Interviewer: The target is a toxin from Serratia, with this sequence: MKQTEMPAFRLTPQAQQDLLAIRHFTIEHWGQAQSRRYLEQLREVMQHLADMPEAGKAHFHDLGEEIRSFPYASHRIYYRSRPAGITVLAILHQAMVPHRHLEQQL

The starting antibody Fv, numbered sequentially along each chain, is: VH: QVQLVQSGAEVKKPGSSVKVSCKASGYTSDIGALHWVRQAPGQGLEWMGIIDTTLDLTYYNQRFKGRVTITADESTSTAYMELSSLRSEDTAVYYCARTNDNIIVIAYWGQGTLVTVSS VL: DIVMTQTPLSLSVTPGQPASISCRSSQSLLDSNGNTWLHWYLQKPGQSPQLLIYKVSNRYSGVPDRFSGSGSGTDFTLKISRVEAEDVGVYYCMQNLDTPLTFGQGTKLEIK

This is the structural model for those sequences.
């Protein structure tokens, strides 16, 4: 039984869906143990970004929100700052990043 | 398809704690993304927090200021919500509720557990 | 916190007549991918809430087609084309775009 300390990052519904898709893919191709380990690593990265939001690459729109991204392994984490941490907006596979609708839509 | 069965009603004194259980059964045996929501008599719905056993995450509504602890035991498919330092204002029906992962929205609800806090 | 405000708080309807319930959020519920995270629930007397509509306009499995949802941004509407006796209860809008998840105050629907 696990109990997590209050993390400083929050997930949007899109980010939740992305993590579930990553879990499905990694279980199918790597098995449950490796999938769990990869998801734990992603969680650790998101927590470090919550502690140091400036670590990621900034993406700006005119007069818009500051969106940042940070790569980890096969994925790129998109997020924005909060007064106490971050909100994770999406977690996309890096092969899709140049064609990413998130960067175009933001 | 997913059934959530909660523990029975409780009567508690101010200052004590209560622990409500929620057992998942049906199509999937994992707890998944499970929320706790309460409803004071004659009042609306208030979200308390979530445990997601698939993604290994737990979040709480800050309104409860650390009085809420949500846990899960996948071996018994049971989640728990513990509310400490009870006040009369905590008298409510407490629901567990599970997300439908295909749409990322709460879709399955337990039957509710009445917790009464009185002297 | 995102505040959800429902109007009216109470509604009395003759059977067979339409009903309309409004929900307004304190900020846009539209995400960067074009999804809007506004949902509707019905709590019948003595029962747990049940999902009616998700993401503005999608009827959940088993929900009659007399229920429909619409809206965008911050303004949303639930409509019942012809109210039936089984529709009695309290209707809640809810958002899950951001934590904490928040509900409207509820709209009590009665048959007159």
């Amino acid at each position: 039984m696990k109990q997590t300390e209050m993390p400083a990052f929050r997930l949007t519904p899109q980010a939740q869906q992305d993590l579930l898709a990553i879990r499905h893919f990694t279980i199918e191709h790597w098995g449950q143990a490796q999938s769990r380990r990869y998801l734990e690593q992603l969680r650790e990265v998101m927590q470090h970004l919550a502690d140091m939001p400036e670590a990621g690459k900034a993406h700006f729109h005119d007069l818009g929100e500051e969106i940042r991204s940070f790569p980890y392994a096969s994925h790129r984490i998109y997020y924005r700052s909060r007064p106490a941490g971050i909100t994770v907006l999406a977690i996309l596979h890096q092969a899709m990043v140049p064609h990413r609708h998130l960067e175009q839509q933001l | 398809q997913v059934q959530l069965v909660q523990s029975g009603a409780e009567v508690k004194k101010p200052g004590s704690s209560v622990k409500v259980s929620c057992k998942a059964s049906g199509y999937t045996s994992d707890i998944g993304a499970l929320h706790w929501v309460r409803q004071a008599p004659g009042q609306g719905l208030e979200w308390m927090g979530i445990i997601d056993t698939t993604l290994d995450l737990t979040y709480y509504n800050q309104r409860f200021k650390g009085r809420v602890t949500i846990t899960a035991d996948e071996s018994t498919s049971t989640a728990y919500m513990e509310l400490s330092s009870l006040r009369s204002e905590d008298t409510a029906v407490y629901y567990c509720a599970r997300t439908n992962d295909n749409i990322i929205v709460i879709a399955y609800w337990g039957q509710g557990t009445l917790v009464t806090v009185s002297s | 916190d995102i505040v959800m405000t429902q109007t009216p708080l109470s509604l009395s309807v003759t059977p067979g007549q339409p009903a309309s319930i409004s929900c307004r959020s304190s900020q846009s519920l539209l995400d960067s991918n074009g999804n809007t995270w506004l949902h509707w629930y019905l709590q019948k007397p003595g029962q747990s809430p049940q999902l009616l509509i998700y993401k503005v306009s999608n009827r959940y499995s088993g929900v009659p087609d007399r229920f429909s949802g619409s809206g965008s941004g911050t303004d949303f509407t639930l409509k019942i084309s012809r109210v039936e006796a089984e529709d009695v209860g309290v209707y809640y809008c809810m958002q899950n775009l951001d934590t904490p998840l928040t509900f409207g105050q509820g709209t009590k629907l009665e048959i007159k």

Designer: Every structure and outcome here is computed rather than measured, so each effect on binding is at best a reasonable guess.

Interviewer: What does heavy D56G do in the first round?

Designer: It is predicted to be tolerated, with no real gain, so the start remains the working design. Glycine gives up this CDR-H2 residue's salt bridge to target K2, while heavy L55 gains a backbone hydrogen bond to target R43. The bridge seems dispensable.

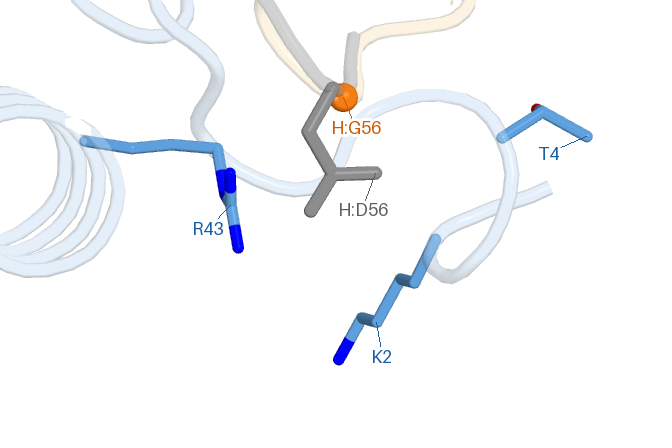
Heavy D56G near target K2, T4 and R43, with the old side chain gray, the new one orange and target residues blue. Throughout, dashed lines are the polar contacts of just the one model drawn; the text goes by what most predictions agree on, which may be fewer bonds.

Interviewer: And heavy T58P, in the same loop?

Designer: That is a large predicted loss. The threonine only grazes target T4 and P7, yet with proline the antibody cannot be placed reliably. Proline restricts the backbone and removes its amide hydrogen, which may distort the loop.

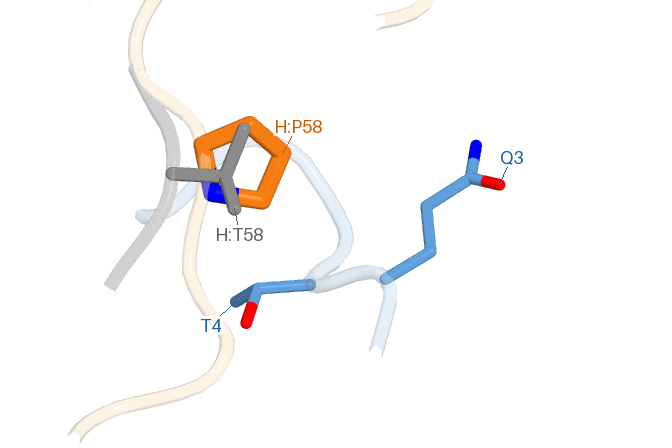
Heavy T58P laid onto the earlier pose, beside target Q3 and T4.

Interviewer: What about light N96V, in CDR-L3?

Designer: The calculation strongly disfavors it. The asparagine makes only glancing contact with target P13, but valine leaves no dependable binding arrangement. The contacts don't explain this; perhaps the polar side chain supports the loop's shape.

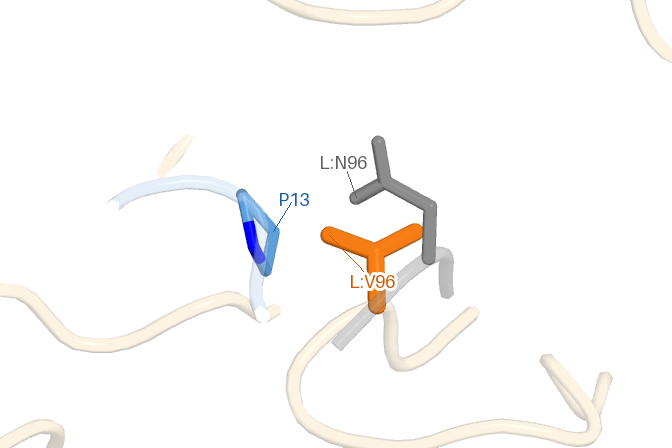
Light N96V beside target P13.

Interviewer: How does heavy L57Y fare?

Designer: The modelled interaction gets stronger, and this becomes the working design. Tyrosine keeps leucine's contacts with target F9 and L11, drops target R43, and hydrogen-bonds to the target F9 backbone. As the antibody shifts, heavy Y59 trades its own bond to that backbone for one to target R10, and heavy L55 reaches target L39 and R43. A ring with a polar tip may suit this hydrophobic patch with exposed backbone.

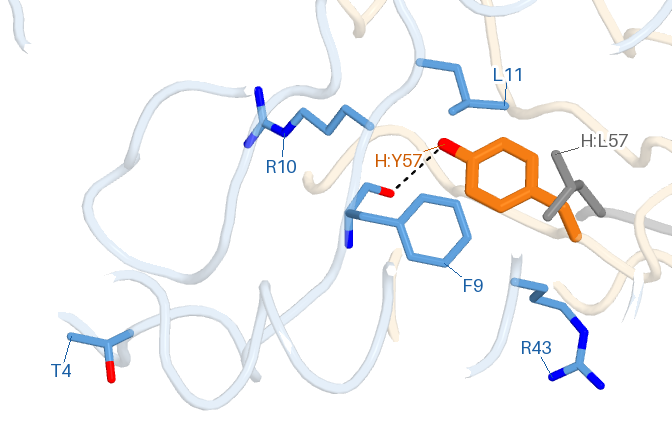
Heavy L57Y among target F9, R10, L11 and R43.

Interviewer: What happens with heavy D56Y + heavy I104Q?

Designer: The pair is predicted to be damaging. Tyrosine gains packing against target R36, L39 and E40, but in CDR-H3, where isoleucine covers target P13, Q16 and Q17, glutamine keeps only the last. Losing that nonpolar cover on the helix could be the cost, though neither change is tested alone.

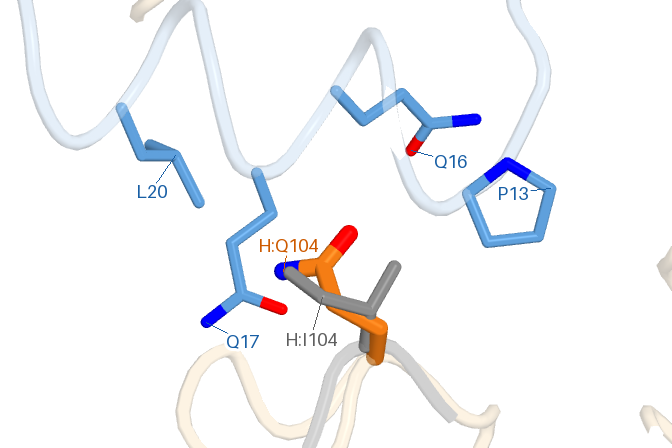
Heavy I104Q with target P13, Q16, Q17 and L20.

Interviewer: And heavy Y57L + light N33E?

Designer: The prediction stays about level, so the working design keeps its tyrosine. Leucine loses the bond to the target F9 backbone, but heavy Y59 takes it back, and heavy D56 forms a salt bridge with target R43. Light E33 still touches target Q14, without asparagine's hydrogen bond. These exchanges may offset one another.

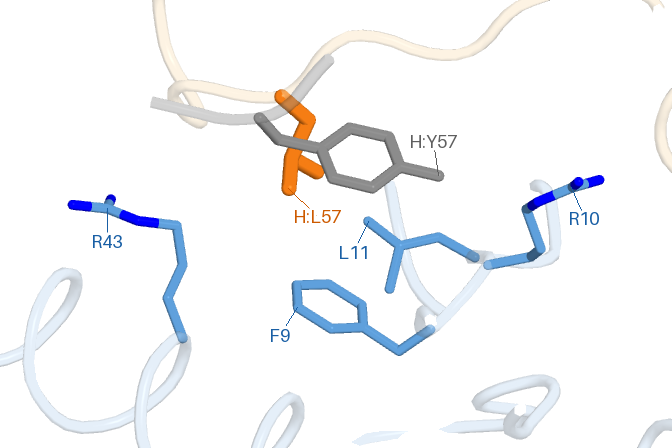
Heavy Y57L next to target F9, R10, L11 and R43.

Interviewer: What does light N35Y do in CDR-L1?

Designer: The modelled interaction gets much weaker. Asparagine brushes target Q14, whereas tyrosine finds no lasting partner. The antibody shifts and light N33 loses its packing against target Q14, so the ring may be disturbing the loop.

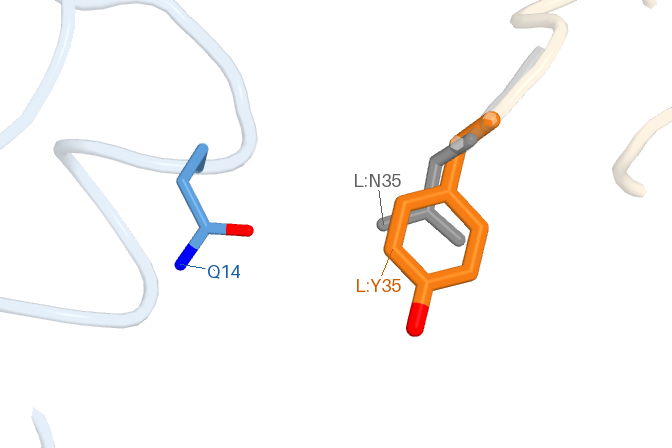
Light N35Y near target Q14.

Interviewer: How about light N33T, close by?

Designer: It is predicted to be tolerated, but brings no gain and isn't kept. Threonine both touches and hydrogen-bonds to target Q14, as asparagine does, so either small polar side chain appears adequate.

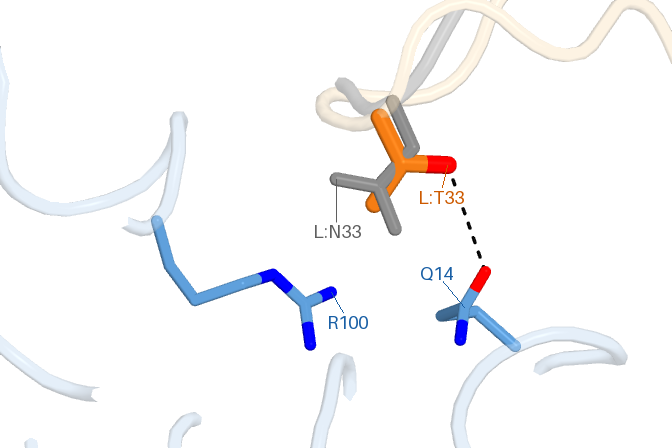
Light N33T with target Q14 and R100.

Interviewer: What comes of heavy D101W + light D98E?

Designer: A large predicted loss, with no trustworthy placement of the antibody. Beforehand, heavy D101 lies against target L20 and light D98 pairs with target R82. Tryptophan may be too bulky, or glutamate may carry its charge too far out; this round cannot separate them.

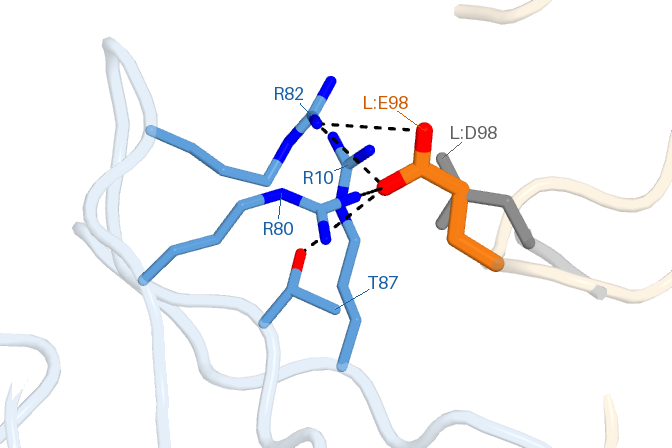
Light D98E with target R10, R80, R82 and T87.

Interviewer: And heavy Y59D?

Designer: It is heavily disfavored by the calculation. Tyrosine rests against target A8 and R10 and hydrogen-bonds to the arginine. Aspartate makes a salt bridge there, but the antibody moves, heavy Y57 loses its backbone bond to target F9, and light D98 loses target R82. Matching one charge apparently cannot replace the ring and the arrangement around it.

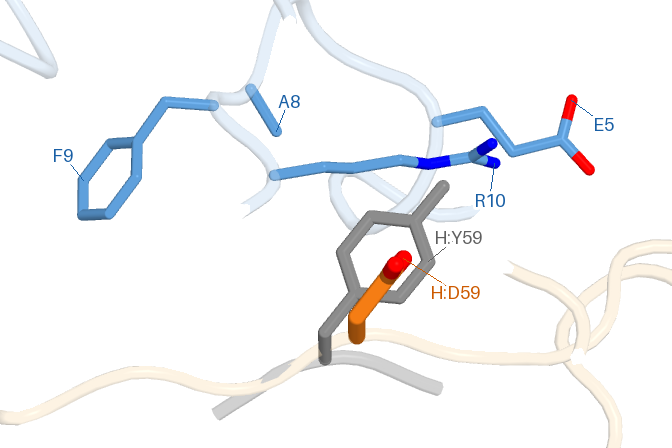
Heavy Y59D alongside target A8, F9 and R10.

Interviewer: What about heavy T54F + light S32Y?

Designer: Together they are predicted to be advantageous, and both enter the working design. Heavy T54 hardly reaches the target, while phenylalanine lies against its helical L20 and R23. Light S32 has no stable contact, while tyrosine meets target Q14, L89, A90 and L106. Each ring plausibly fills unused space, though their shares of the gain are unknown.

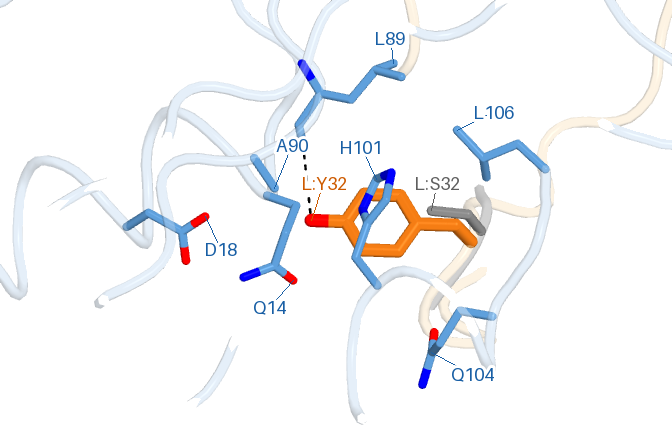
Light S32Y among target Q14, L89, A90 and L106.

Interviewer: How does heavy Y57L + light W37Y compare?

Designer: The modelled interaction is essentially unchanged, and neither is carried forward. Light Y37 covers target P13 as the framework tryptophan does. Heavy L57 contacts target F9 and R43, and heavy Y59 again takes over the bond to the target F9 backbone, which may be why leucine is accommodated.

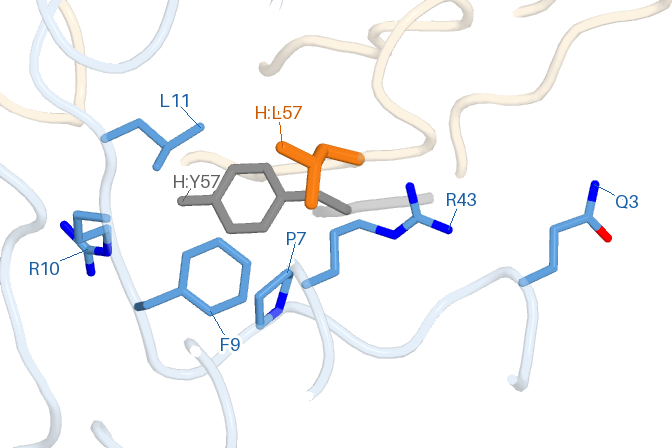
Heavy Y57L with target P7, F9, L11 and R43.

Interviewer: And heavy Y57F + heavy T58P?

Designer: That is predicted to be severely damaging. Phenylalanine lacks the hydroxyl, makes no backbone bond, and leaves target F9 and L11 for target P7, which the proline just skims. Since proline alone already gives a large predicted loss, it is the likelier cause, though phenylalanine may contribute.

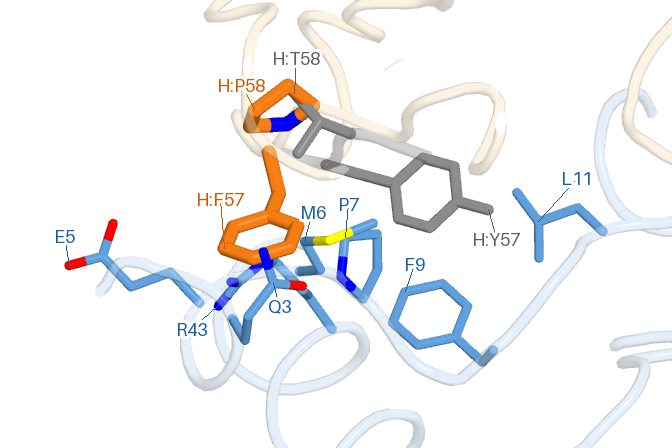
Heavy Y57F + heavy T58P near target P7, F9 and L11.

Interviewer: What does heavy F54K + light D98R give?

Designer: The calculation strongly disfavors it and settles on no reliable complex. Lysine replaces the ring lying on target L20 and R23, and arginine replaces the acid paired with target R10 and R82. Both put positive charge near target arginines, so repulsion is plausible at either site.

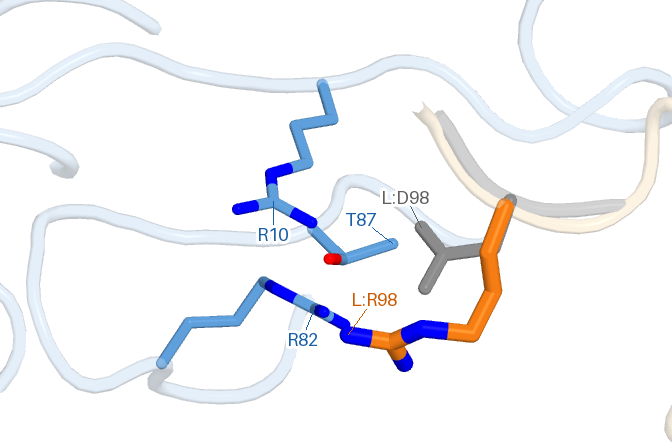
Light D98R laid onto the earlier pose, beside target R10, R82 and T87.

Interviewer: How about heavy F54W + light W37V?

Designer: The modelled interaction gets weaker. Heavy W54 keeps target R23 and reaches target I27, Q32, S35, R36 and L39, but as the antibody shifts, both it and heavy D101 leave target L20. Valine gives up target P13 and only grazes target Q17. Broader contact seemingly fails to repay those losses, though either change could be responsible.

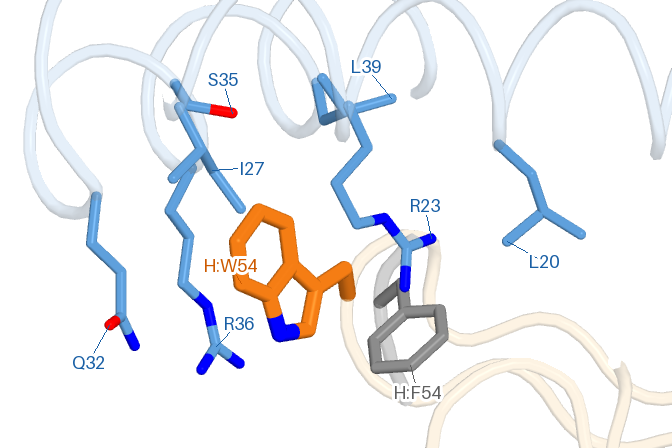
Heavy F54W among target L20, R23, I27, R36 and L39.

Interviewer: What happens with light D98F?

Designer: It brings a large predicted loss. The salt bridges to target R10 and R82 disappear, phenylalanine finds no consistent contact, and heavy Y59 loses its hydrogen bond to target R10. As a lone change, this is the clearest sign that these arginines favor an acidic partner here.

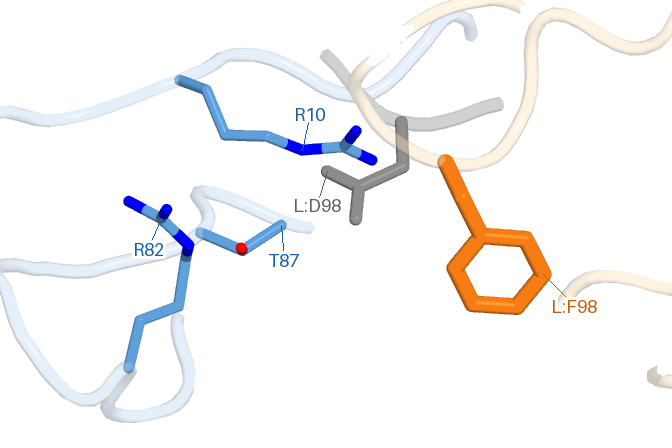
Light D98F near target R10, R82 and T87.

Interviewer: And heavy A33I + heavy D52I?

Designer: The pair is favored by the calculation and joins the working design. Neither original residue holds a contact with the target. Now heavy I33 in CDR-H1 presses against target L20, and heavy I52 lightly touches target L11 and Q16. The antibody shifts, bringing heavy F54 onto target L19, while light Y32 meets target I67 and hydrogen-bonds to target E65. A more continuous hydrophobic face may explain the gain, but neither change is isolated.

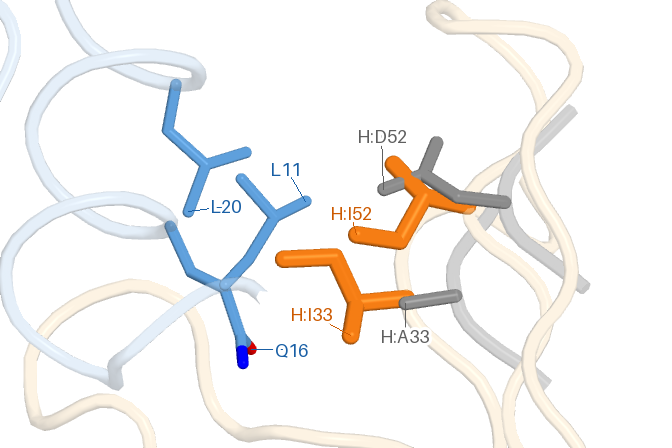
Heavy A33I + heavy D52I with target L11, Q16 and L20.

Interviewer: Which design comes out best overall?

Designer: The one carrying heavy A33I + D52I + T54F + L57Y and light S32Y. Its modelled interaction is far stronger than the start's, and its interface is confidently predicted. Its sequence is: VH: QVQLVQSGAEVKKPGSSVKVSCKASGYTSDIGILHWVRQAPGQGLEWMGIIITFLDYTYYNQRFKGRVTITADESTSTAYMELSSLRSEDTAVYYCARTNDNIIVIAYWGQGTLVTVSS VL: DIVMTQTPLSLSVTPGQPASISCRSSQSLLDYNGNTWLHWYLQKPGQSPQLLIYKVSNRYSGVPDRFSGSGSGTDFTLKISRVEAEDVGVYYCMQNLDTPLTFGQGTKLEIK

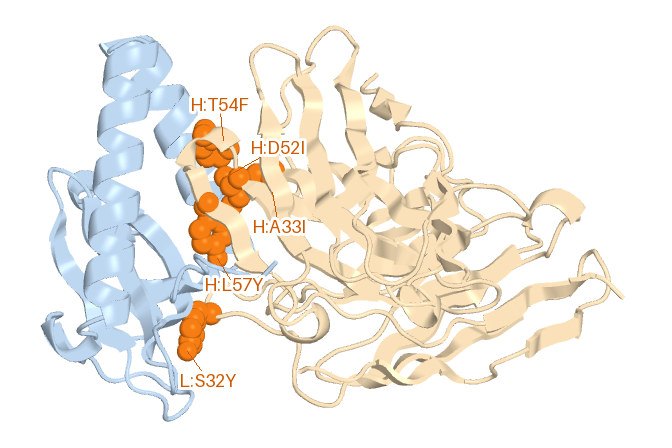
The whole final complex, with the target pale blue, the binder pale orange and side chains that differ from the start as orange spheres.

Interviewer: So what does this target want from a binder?

Designer: The predictions favor hydrophobic cover around target L19 and L20, supplied by heavy I33, F54 and L55, with heavy I52 nearby. Along the target strand from F9 to L11, they favor heavy Y57 and Y59, which combine packing with hydrogen bonds, although heavy L57 is tolerated in two pairings. Light D98 supplies the acid for target R10, and light Y32 lays a ring against target H61, I67, L89 and L102. Target P13 appears to suit nonpolar heavy I104 and an aromatic at light 37, while a small polar residue at light 33 serves target Q14.

The calculation disfavors proline at heavy 58, aspartate at heavy 59, removing the acid at light 98, and the changes light N35Y and light N96V, even though those asparagines scarcely touch the target. Less certainly, because they come in pairs, it argues against lysine or tryptophan at heavy 54, tryptophan at heavy 101, glutamate at light 98, and anything that uncovers target P13.